# Sequence changes in an antibody Fv modelled against a gammaproteobacterial DNA-binding protein

The target is a DNA-binding protein from Gammaproteobacteria, or possibly one domain of it. Its site combines helices and loops bearing hydrophobic and acidic side chains. All structures and binding effects here are computed rather than measured, and may be mistaken.

Target sequence: MSKDKWNLDLCGIALFAEMCGVTYDEAAQWAEDGTVPSIQMGCFRMINLARFRDDMDRGKTIFRAGGYGDD

Starting Fv: VH: EVQLVESGGGVVQPGRSLRLSCAASGFTFSSYLMHWVRQAPGKGLEWVAVISRSGSNTYYADSVKGRFTISRDNSKSTLYLQMNNLRAEDTAVYYCARRSPLSLGNGRVSYLTLDYWGQGTLVTVSS VL: QSVLTQPPSVSAAPGQKVTISCSGSSSNSGGRAVSWYQQLPGTAPKLLIYDNNKRPSGIPDRFSGSKSGTSATLGITGLQTGDEADYYCGTEGNNLFDMVFGGGTKLTVL

Modelled complex:
């Protein structure tokens, strides 16, 4: 399995919840209230993994509702 | 109390297969990602594989890709590692470990850790 | 995959203080939290420190952690002979859900 299969720039809420070990509802709430970065794509909301990784790699430790808007 | 008990280790010849099990108790197994970590005799820890809560997503170290398969049976609270085409360099104590969830709910990031470990099962691959 | 570098060994007398370093590249240890694991002789690893500096229940406060830039440090004060062990740092790998461990540090209490 190649590395780039696991370095997605965007992912759905369900996959993000599984990767984080949290419930779908928790992950969905984080995306909706701006606790984590997300993009609205039509009727689907996608987690912006690339931005999330980048912020964490830069040492971001505070994630709160309203911290992110749409990309 | 959280308990993880590995079994299925033993001595096998190169090229053969072995299946490890890890019986979990004291927590809701299906709510946690699970890992395998191994340690060759006299060496350090080497991460082997992780499986998502449902079992639908798996990741492997490059050294075992295509030969090892991690799986779980949530109805039995059991984690598995199927090891095919074993090599001498796979000789190690194999630990199962529970992954703490990522927490963002209090405004602080709680990063991935392996918060509970089993006692390990020894796999020896020798002619 | 990134490498976490630890000294192979450290030593000190009972009652003294020692530190163990864990250094990574800027791309994967710069912002990510470090965890520390203690492995006593003949036993499984045990979580000792998480989120750089937090102790799980049951870990005495003479164990401490810190992180500055890409370097993390485990500190142990009031050394006891029972602290002789291998100590590993760990962090999330590039997929955010895999693990990377340091090579380990053997602590000898003389």
């Amino acid at each position: 399995m190649s590395k780039d299969k696991w370095n997605l720039d965007l992912c759905g809420i369900a996959l993000f919840a599984e990767m984080c070990g949290v419930t779908y509802d928790e992950a969905a709430q984080w995306a909706e209230d701006g606790t984590v970065p997300s993009i609205q794509m039509g009727c689907f909301r996608m987690i912006n993994l690339a931005r999330f990784r980048d912020d964490m790699d830069r040492g971001k430790t505070i994630f709160r509702a309203g911290g992110y808007g749409d990309d | 109390e959280v308990q993880l008990v590995e079994s299925g280790g033993g001595v096998v010849q190169p090229g053969r297969s072995l299946r490890l099990s890890c019986a979990a108790s004291g927590f809701t197994f299906s709510s946690y990602l699970m890992h395998w970590v191994r340690q060759a005799p006299g060496k350090g820890l080497e991460w082997v594989a992780v499986i998502s809560r449902s079992g639908s997503n798996t990741y492997y170290a490059d050294s075992v890709k295509g030969r090892f398969t991690i799986s779980r049976d949530n109805s039995k609270s059991t984690l598995y590692l199927q090891m095919n085409n074993l090599r001498a360099e796979d000789t190690a104590v194999y630990y199962c470990a529970r992954r703490s969830p990522l927490s963002l709910g209090n405004g602080r990031v709680s990063y991935l850790t392996l918060d509970y470990w089993g006692q390990g099962t020894l796999v020896t691959v020798s002619s | 995959q990134s490498v976490l570098t630890q000294p192979p060994s450290v030593s000190a007398a009972p009652g003294q203080k020692v530190t163990i370093s864990c250094s990574g590249s800027s791309s994967n240890s710069g912002g990510r939290a470090v965890s520390w694991y203690q492995q006593l002789p003949g036993t499984a690893p045990k979580l000792l420190i998480y989120d750089n500096n937090k102790r799980p229940s049951g870990i005495p406060d003479r164990f401490s952690g810190s992180k500055s830039g890409t370097s993390a440090t485990l500190g142990i004060t009031g050394l006891q002979t029972g602290d002789e062990a291998d100590y590993y740092c760990g962090t999330e790998g590039n997929n955010l859900f895999d693990m990377v461990f340091g090579g380990g540090t053997k602590l000898t209490v003389l």

Numbering is sequential within each chain. Residues labelled heavy or light belong to the antibody. Each variant is built on and compared with the baseline, the best design up to that point.

## Light E to W at position 92

Light E92, in CDR-L3, only grazes target M56. Changing it to W is predicted to benefit binding and is carried forward. The indole rests against target R53 and M56, and the heavy S54 backbone gains a hydrogen bond to target E18. A broad aromatic face probably suits methionine better than a carboxylate does.

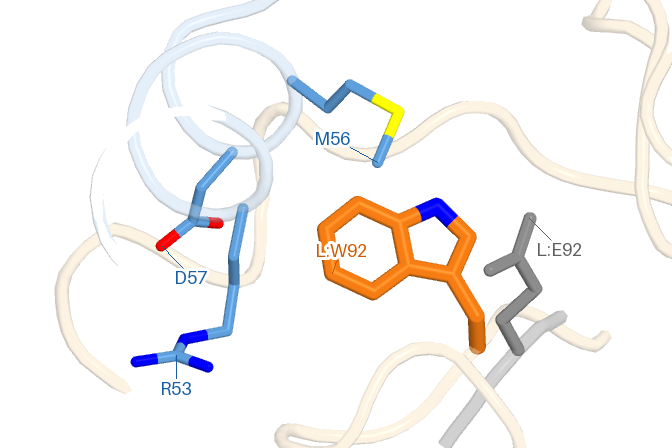
Light E to W at position 92 near target R53, M56 and D57, with the old side chain gray, the new one orange and target residues blue. Only one of the repeated predictions is pictured each time, with dashes for its possible hydrogen bonds; some don't hold up in repeat predictions, and the text doesn't count them.

## Heavy S to A at position 52, heavy G to Y at position 107 and light N to Y at position 94

Heavy S52 hydrogen-bonds to target E18, while the backbones of heavy G107 and light N94 bond to target F63 and R53, respectively. With these changes, predicted binding is flat, and the baseline stays. Heavy A52 touches target E18 without the hydrogen bond, heavy Y107 keeps its backbone bond, and light Y94 trades target R53 for N7. Gains and losses may cancel.

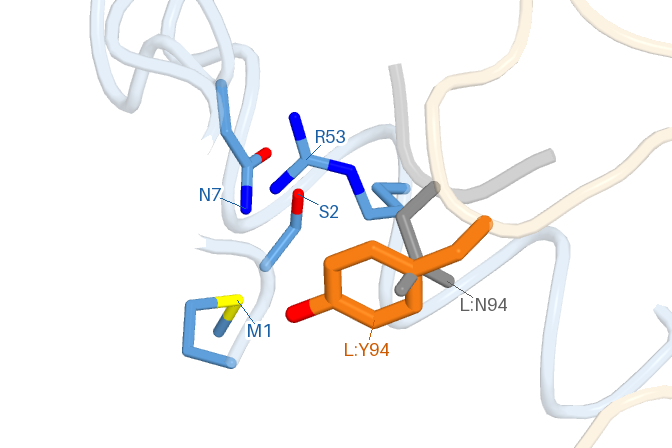
Light N to Y at position 94 near target M1, S2, N7 and R53.

## Heavy G to D at position 107, light R to Y at position 32 and light N to Y at position 95

Heavy G107 bonds to the target F63 backbone, light R32 forms a salt bridge with target D57, and light N95 has no persistent contact in this baseline. The variant underperforms in the prediction and is dropped. Light Y95 reaches target K3 and W6, but heavy D107 loses the backbone bond. Light Y32 meets target M56 and hydrogen-bonds to D57, without the charge pairing. Either loss could contribute.

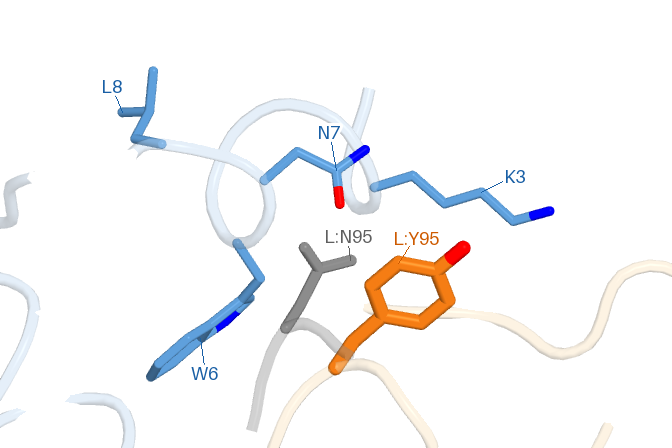
Light N to Y at position 95 near target K3, W6, N7 and L8.

## Heavy P to S at position 101, heavy G to R at position 105 and light N to D at position 95

Heavy P101 lies against target G21, heavy G105 brushes target F63, and light N95 is unengaged. Modelled binding resembles that of the baseline, which is retained. Neither new heavy residue holds a contact, whereas light D95 meets target W6 and light G31 gains a backbone bond to target G59, perhaps compensating.

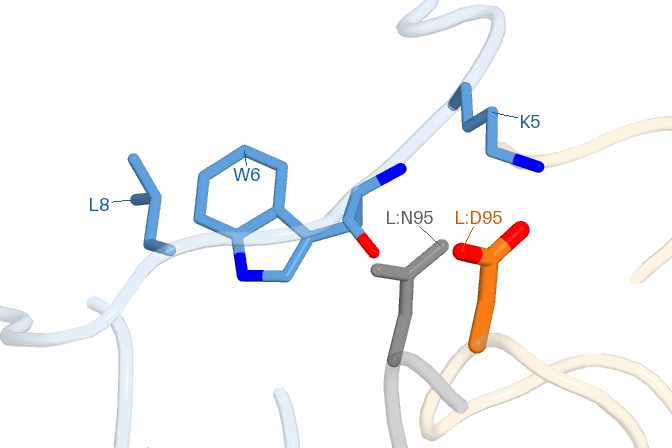
Light N to D at position 95 near target K5, W6 and L8.

## Heavy S to R at position 103, R to N at position 108 and V to T at position 109

In CDR-H3, heavy S103 makes no lasting contact and heavy R108 skims target T61 to F63. Heavy V109 bonds to the target T61 backbone and touches F63. The modelled complex appears more stable, and all three changes are kept. Heavy T109 hydrogen-bonds to the target T61 backbone, and heavy G105 gains a backbone bond to target F63. Heavy R103 and N108 stay unengaged. The loops may align better, but no single change can be credited.

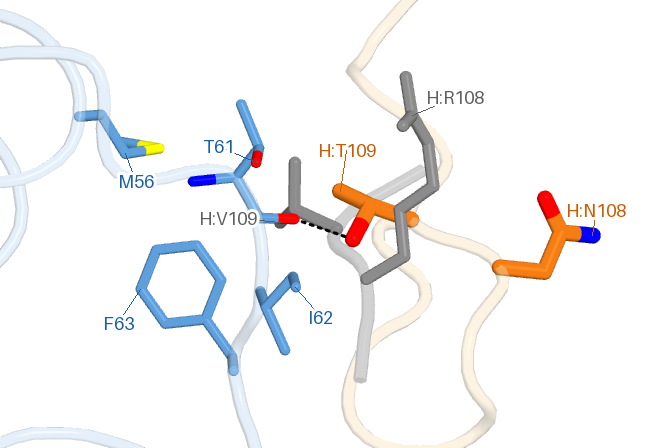
Heavy V to T at position 109 and R to N at position 108 near target M56, T61, I62 and F63.

## Heavy R to F at position 99

Heavy R99 makes marginal contact with target M19. In silico, F looks like a downgrade and is discarded. The ring finds no steady partner, and light G31 loses its backbone bond to target D57, although contacts with target E18 and W6 appear elsewhere. Arginine may offer a polar reach that phenylalanine lacks.

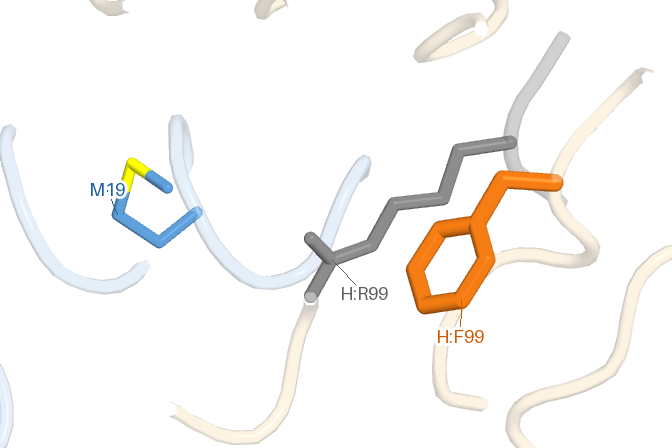
Heavy R to F at position 99 near target M19.

## Heavy N to Y at position 57, heavy L to P at position 112 and light D to P at position 98

Heavy N57, in CDR-H2, lightly touches target L15, E18 and M19. Heavy L112 grazes target C20, and light D98 has no stable contact. Together the changes are predicted to be highly beneficial, and all enter the baseline. Heavy Y57 settles against target L15 and E18, plausibly covering more of that helix. Neither proline engages the target, though both could stiffen their loops. The contributions are not separated.

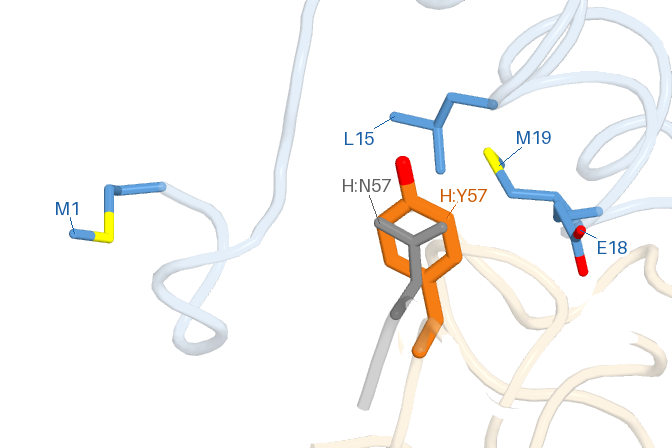
Heavy N to Y at position 57 near target M1, L15, E18 and M19.

## Heavy L to P at position 104, heavy T to V at position 109 and light N to D at position 95

Heavy L104 sits among target W30, T35, F52 and F63. Heavy T109 contacts target T61 and F63, and light N95 now engages target W6. Computed binding is essentially level, so the baseline stands. Heavy P104 keeps the aromatic neighbours, heavy V109 keeps its partners, and light D95 shifts its hydrogen bond from target W6 to N7. Compact replacements seem to preserve the fit.

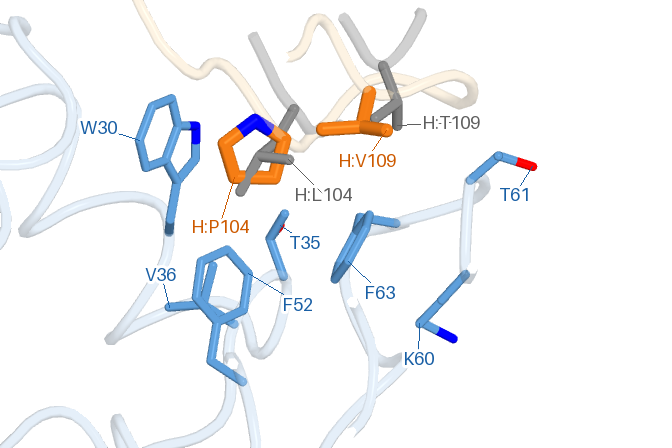
Heavy L to P at position 104 and T to V at position 109 near target W30, T35, V36, F52, T61 and F63.

## Light S to I at position 29

Light S29, in CDR-L1, just reaches target D57. The variant bearing I is predicted to underperform badly and is set aside. Light I29 makes no lasting contact, light G31 loses its backbone bond to target D57, and CDR-H3 loses some contact with target F52 and F63. The branched side chain may distort CDR-L1 and shift the pose.

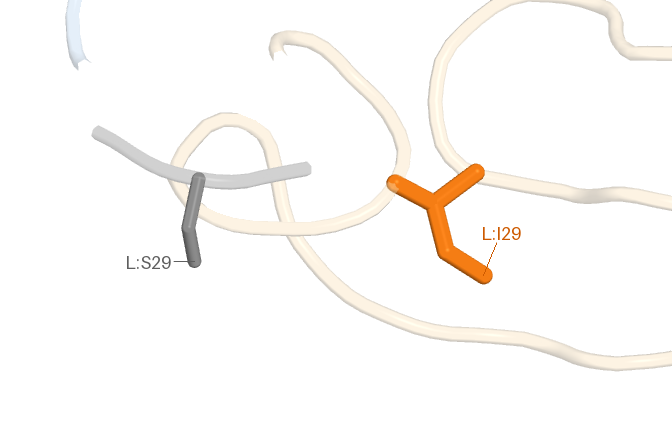
Light S to I at position 29, with the old binder laid onto the new pose and no target residue close enough to draw.

## Heavy P to L at position 101

Heavy P101 rests against target G21. With L, predicted binding trails the baseline widely, and proline stays. Leucine hardly reaches target G21, and neighbouring heavy L102 loses its backbone bond to target C20 and its contact with F52. Because serine is tolerated here alongside other changes, bulk may matter more than loss of the ring.

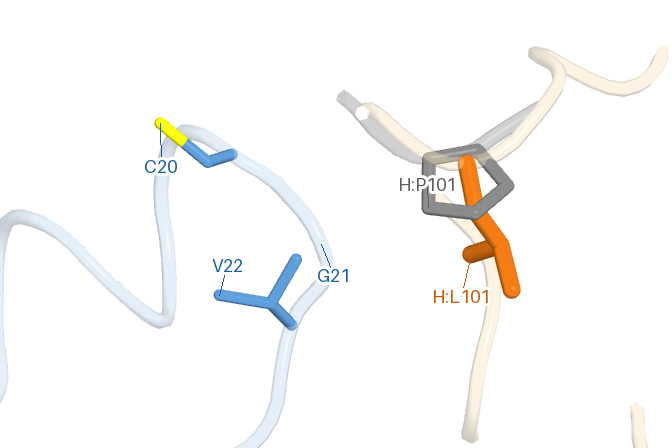
Heavy P to L at position 101 near target C20, G21 and V22.

## Heavy L to N at position 102, heavy T to I at position 109 and light L to I at position 96

Heavy L102 contacts target C20 and F52, heavy T109 contacts target T61 and F63, and light L96 contacts target M19, C20 and M56. The computed complex appears far less stable, and none of the changes is kept. Heavy N102 retains its backbone bond to target C20 but loses F52, heavy I109 disengages, and light I96 loses target C20. Poorer hydrophobic packing at several points is a likely cause.

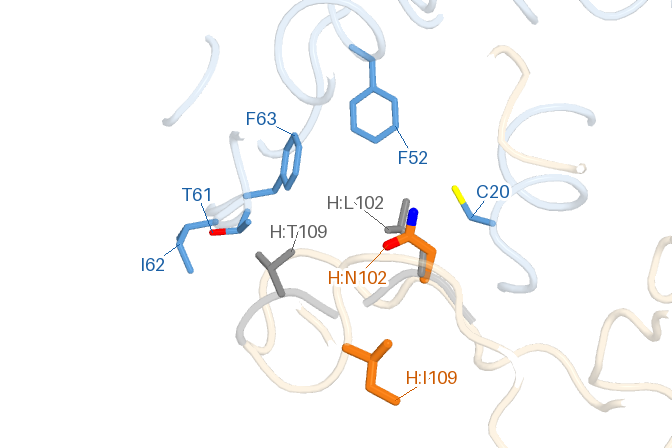
Heavy L to N at position 102 and T to I at position 109 near target C20, F52, T61, I62 and F63.

## Light R to E at position 32

Light R32 holds target D57 through a salt bridge and a backbone hydrogen bond. In silico, E looks like a major downgrade and is rejected. Both interactions vanish, leaving like charges close together. Along with the earlier tyrosine variant, this suggests a preference for positive charge here.

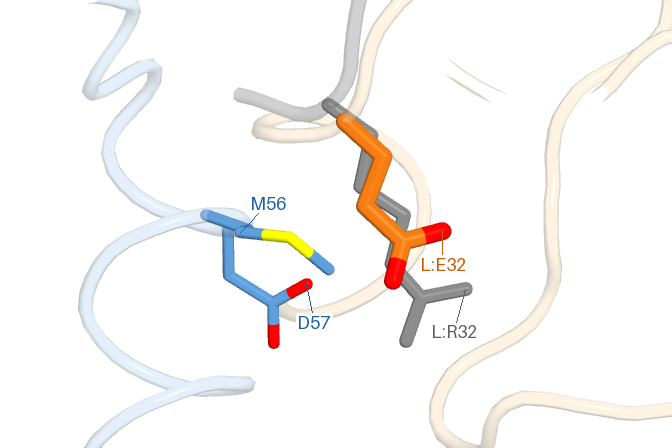
Light R to E at position 32 near target M56 and D57.

## Light F to L at position 97

Light F97 lies against target E18 and M19. The change to L is predicted to harm binding and is not adopted. Leucine keeps target M19 and touches W6 but loses E18, while light L96 loses target M19. The wider ring probably fills this surface better.

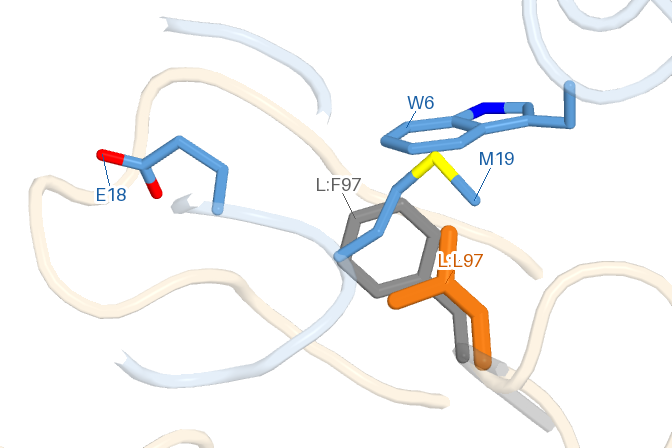
Light F to L at position 97 near target W6, E18 and M19.

## Light L to I at position 96

Light L96 spans target M19, C20 and M56. With I as the only change, modelled binding goes down, and leucine is retained. Isoleucine loses target M19 here, whereas it loses C20 in the earlier combination. Branching nearer the backbone apparently prevents it from covering the whole patch.

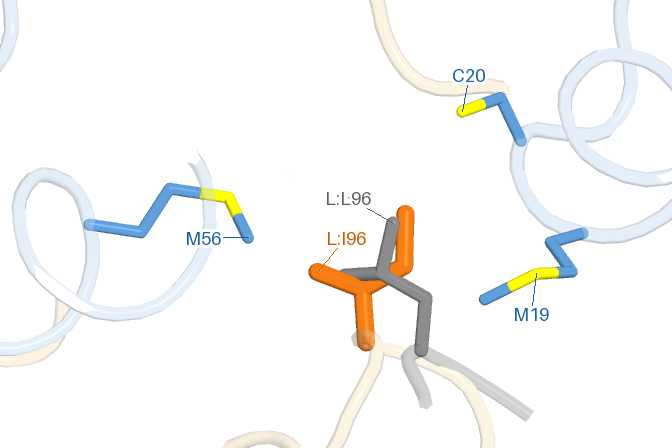
Light L to I at position 96 near target M19, C20 and M56.

## Heavy L to W at position 104

Heavy L104 nestles among target W30, T35, F52 and F63. The variant bearing W falls far short of the baseline in the prediction and is dropped. Tryptophan keeps the aromatic partners but loses target T35, while heavy L102 loses target F52 and heavy T109 loses target F63. Since proline is accommodated in an earlier combination, the indole may simply be too large.

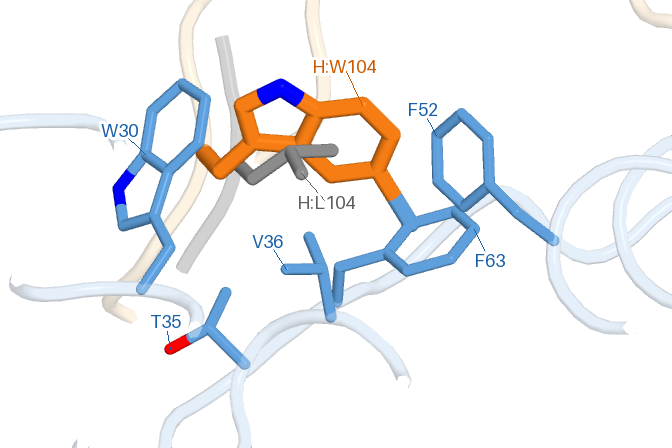
Heavy L to W at position 104 near target W30, T35, V36, F52 and F63.

## Light M to Y at position 99

Light M99, in CDR-L3, has no persistent target contact. With Y, predicted binding surpasses that of the baseline, and the change is kept. Tyrosine also makes no steady contact, so the contacts leave the gain unexplained.

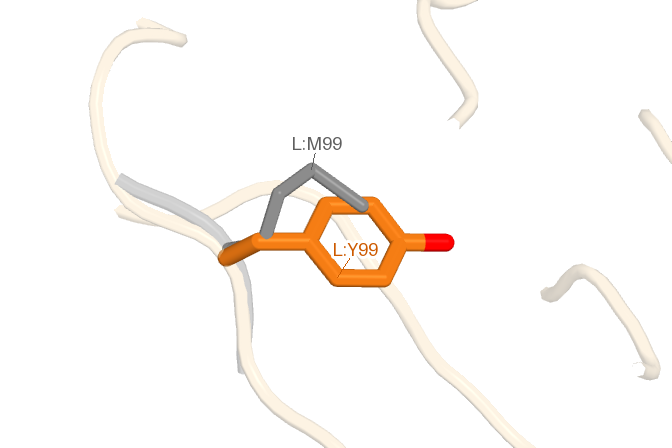
Light M to Y at position 99, with no target residue close enough to draw.

## Final design

The best design carries heavy Y57, R103, N108, T109 and P112, with light W92, P98 and Y99. Its interface is modelled confidently, and it is predicted to bind far better than the starting Fv.

Final Fv: VH: EVQLVESGGGVVQPGRSLRLSCAASGFTFSSYLMHWVRQAPGKGLEWVAVISRSGSYTYYADSVKGRFTISRDNSKSTLYLQMNNLRAEDTAVYYCARRSPLRLGNGNTSYPTLDYWGQGTLVTVSS VL: QSVLTQPPSVSAAPGQKVTISCSGSSSNSGGRAVSWYQQLPGTAPKLLIYDNNKRPSGIPDRFSGSKSGTSATLGITGLQTGDEADYYCGTWGNNLFPYVFGGGTKLTVL

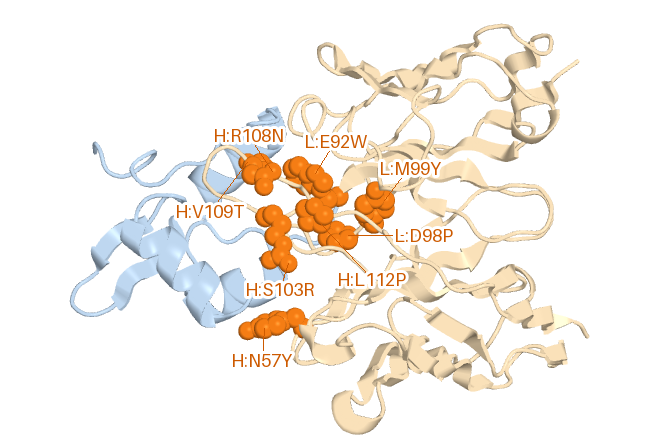
The final complex, with the target pale blue, the binder pale orange and side chains that differ from the start shown as orange spheres.

## What the predictions favor

The predictions favor closely fitted hydrophobic side chains at the centre. Heavy L102 and L104 serve target C20, W30, F52 and F63, while light L96 and F97 cover target M19 and its neighbours. Aromatics suit light 92, against target M56, and appear to suit heavy 57, along target L15 and E18.

Polar contacts frame this centre. Light R32 supplies positive charge to target D57, and heavy S52 and S54 hydrogen-bond to target E18, though the S52 bond may be dispensable. In the final model, heavy R99 bonds to the backbone of target M19 and C20. Heavy G105, T109 and Y111 bond to the backbone of the target loop from K60 to F63, with either T or V apparently fitting at heavy 109.

The predictions disfavor negative charge at light 32, added bulk at light 29 or heavy 101 and 104, and phenylalanine at heavy 99. Even conservative swaps, isoleucine at light 96 or leucine at light 97, weaken modelled binding.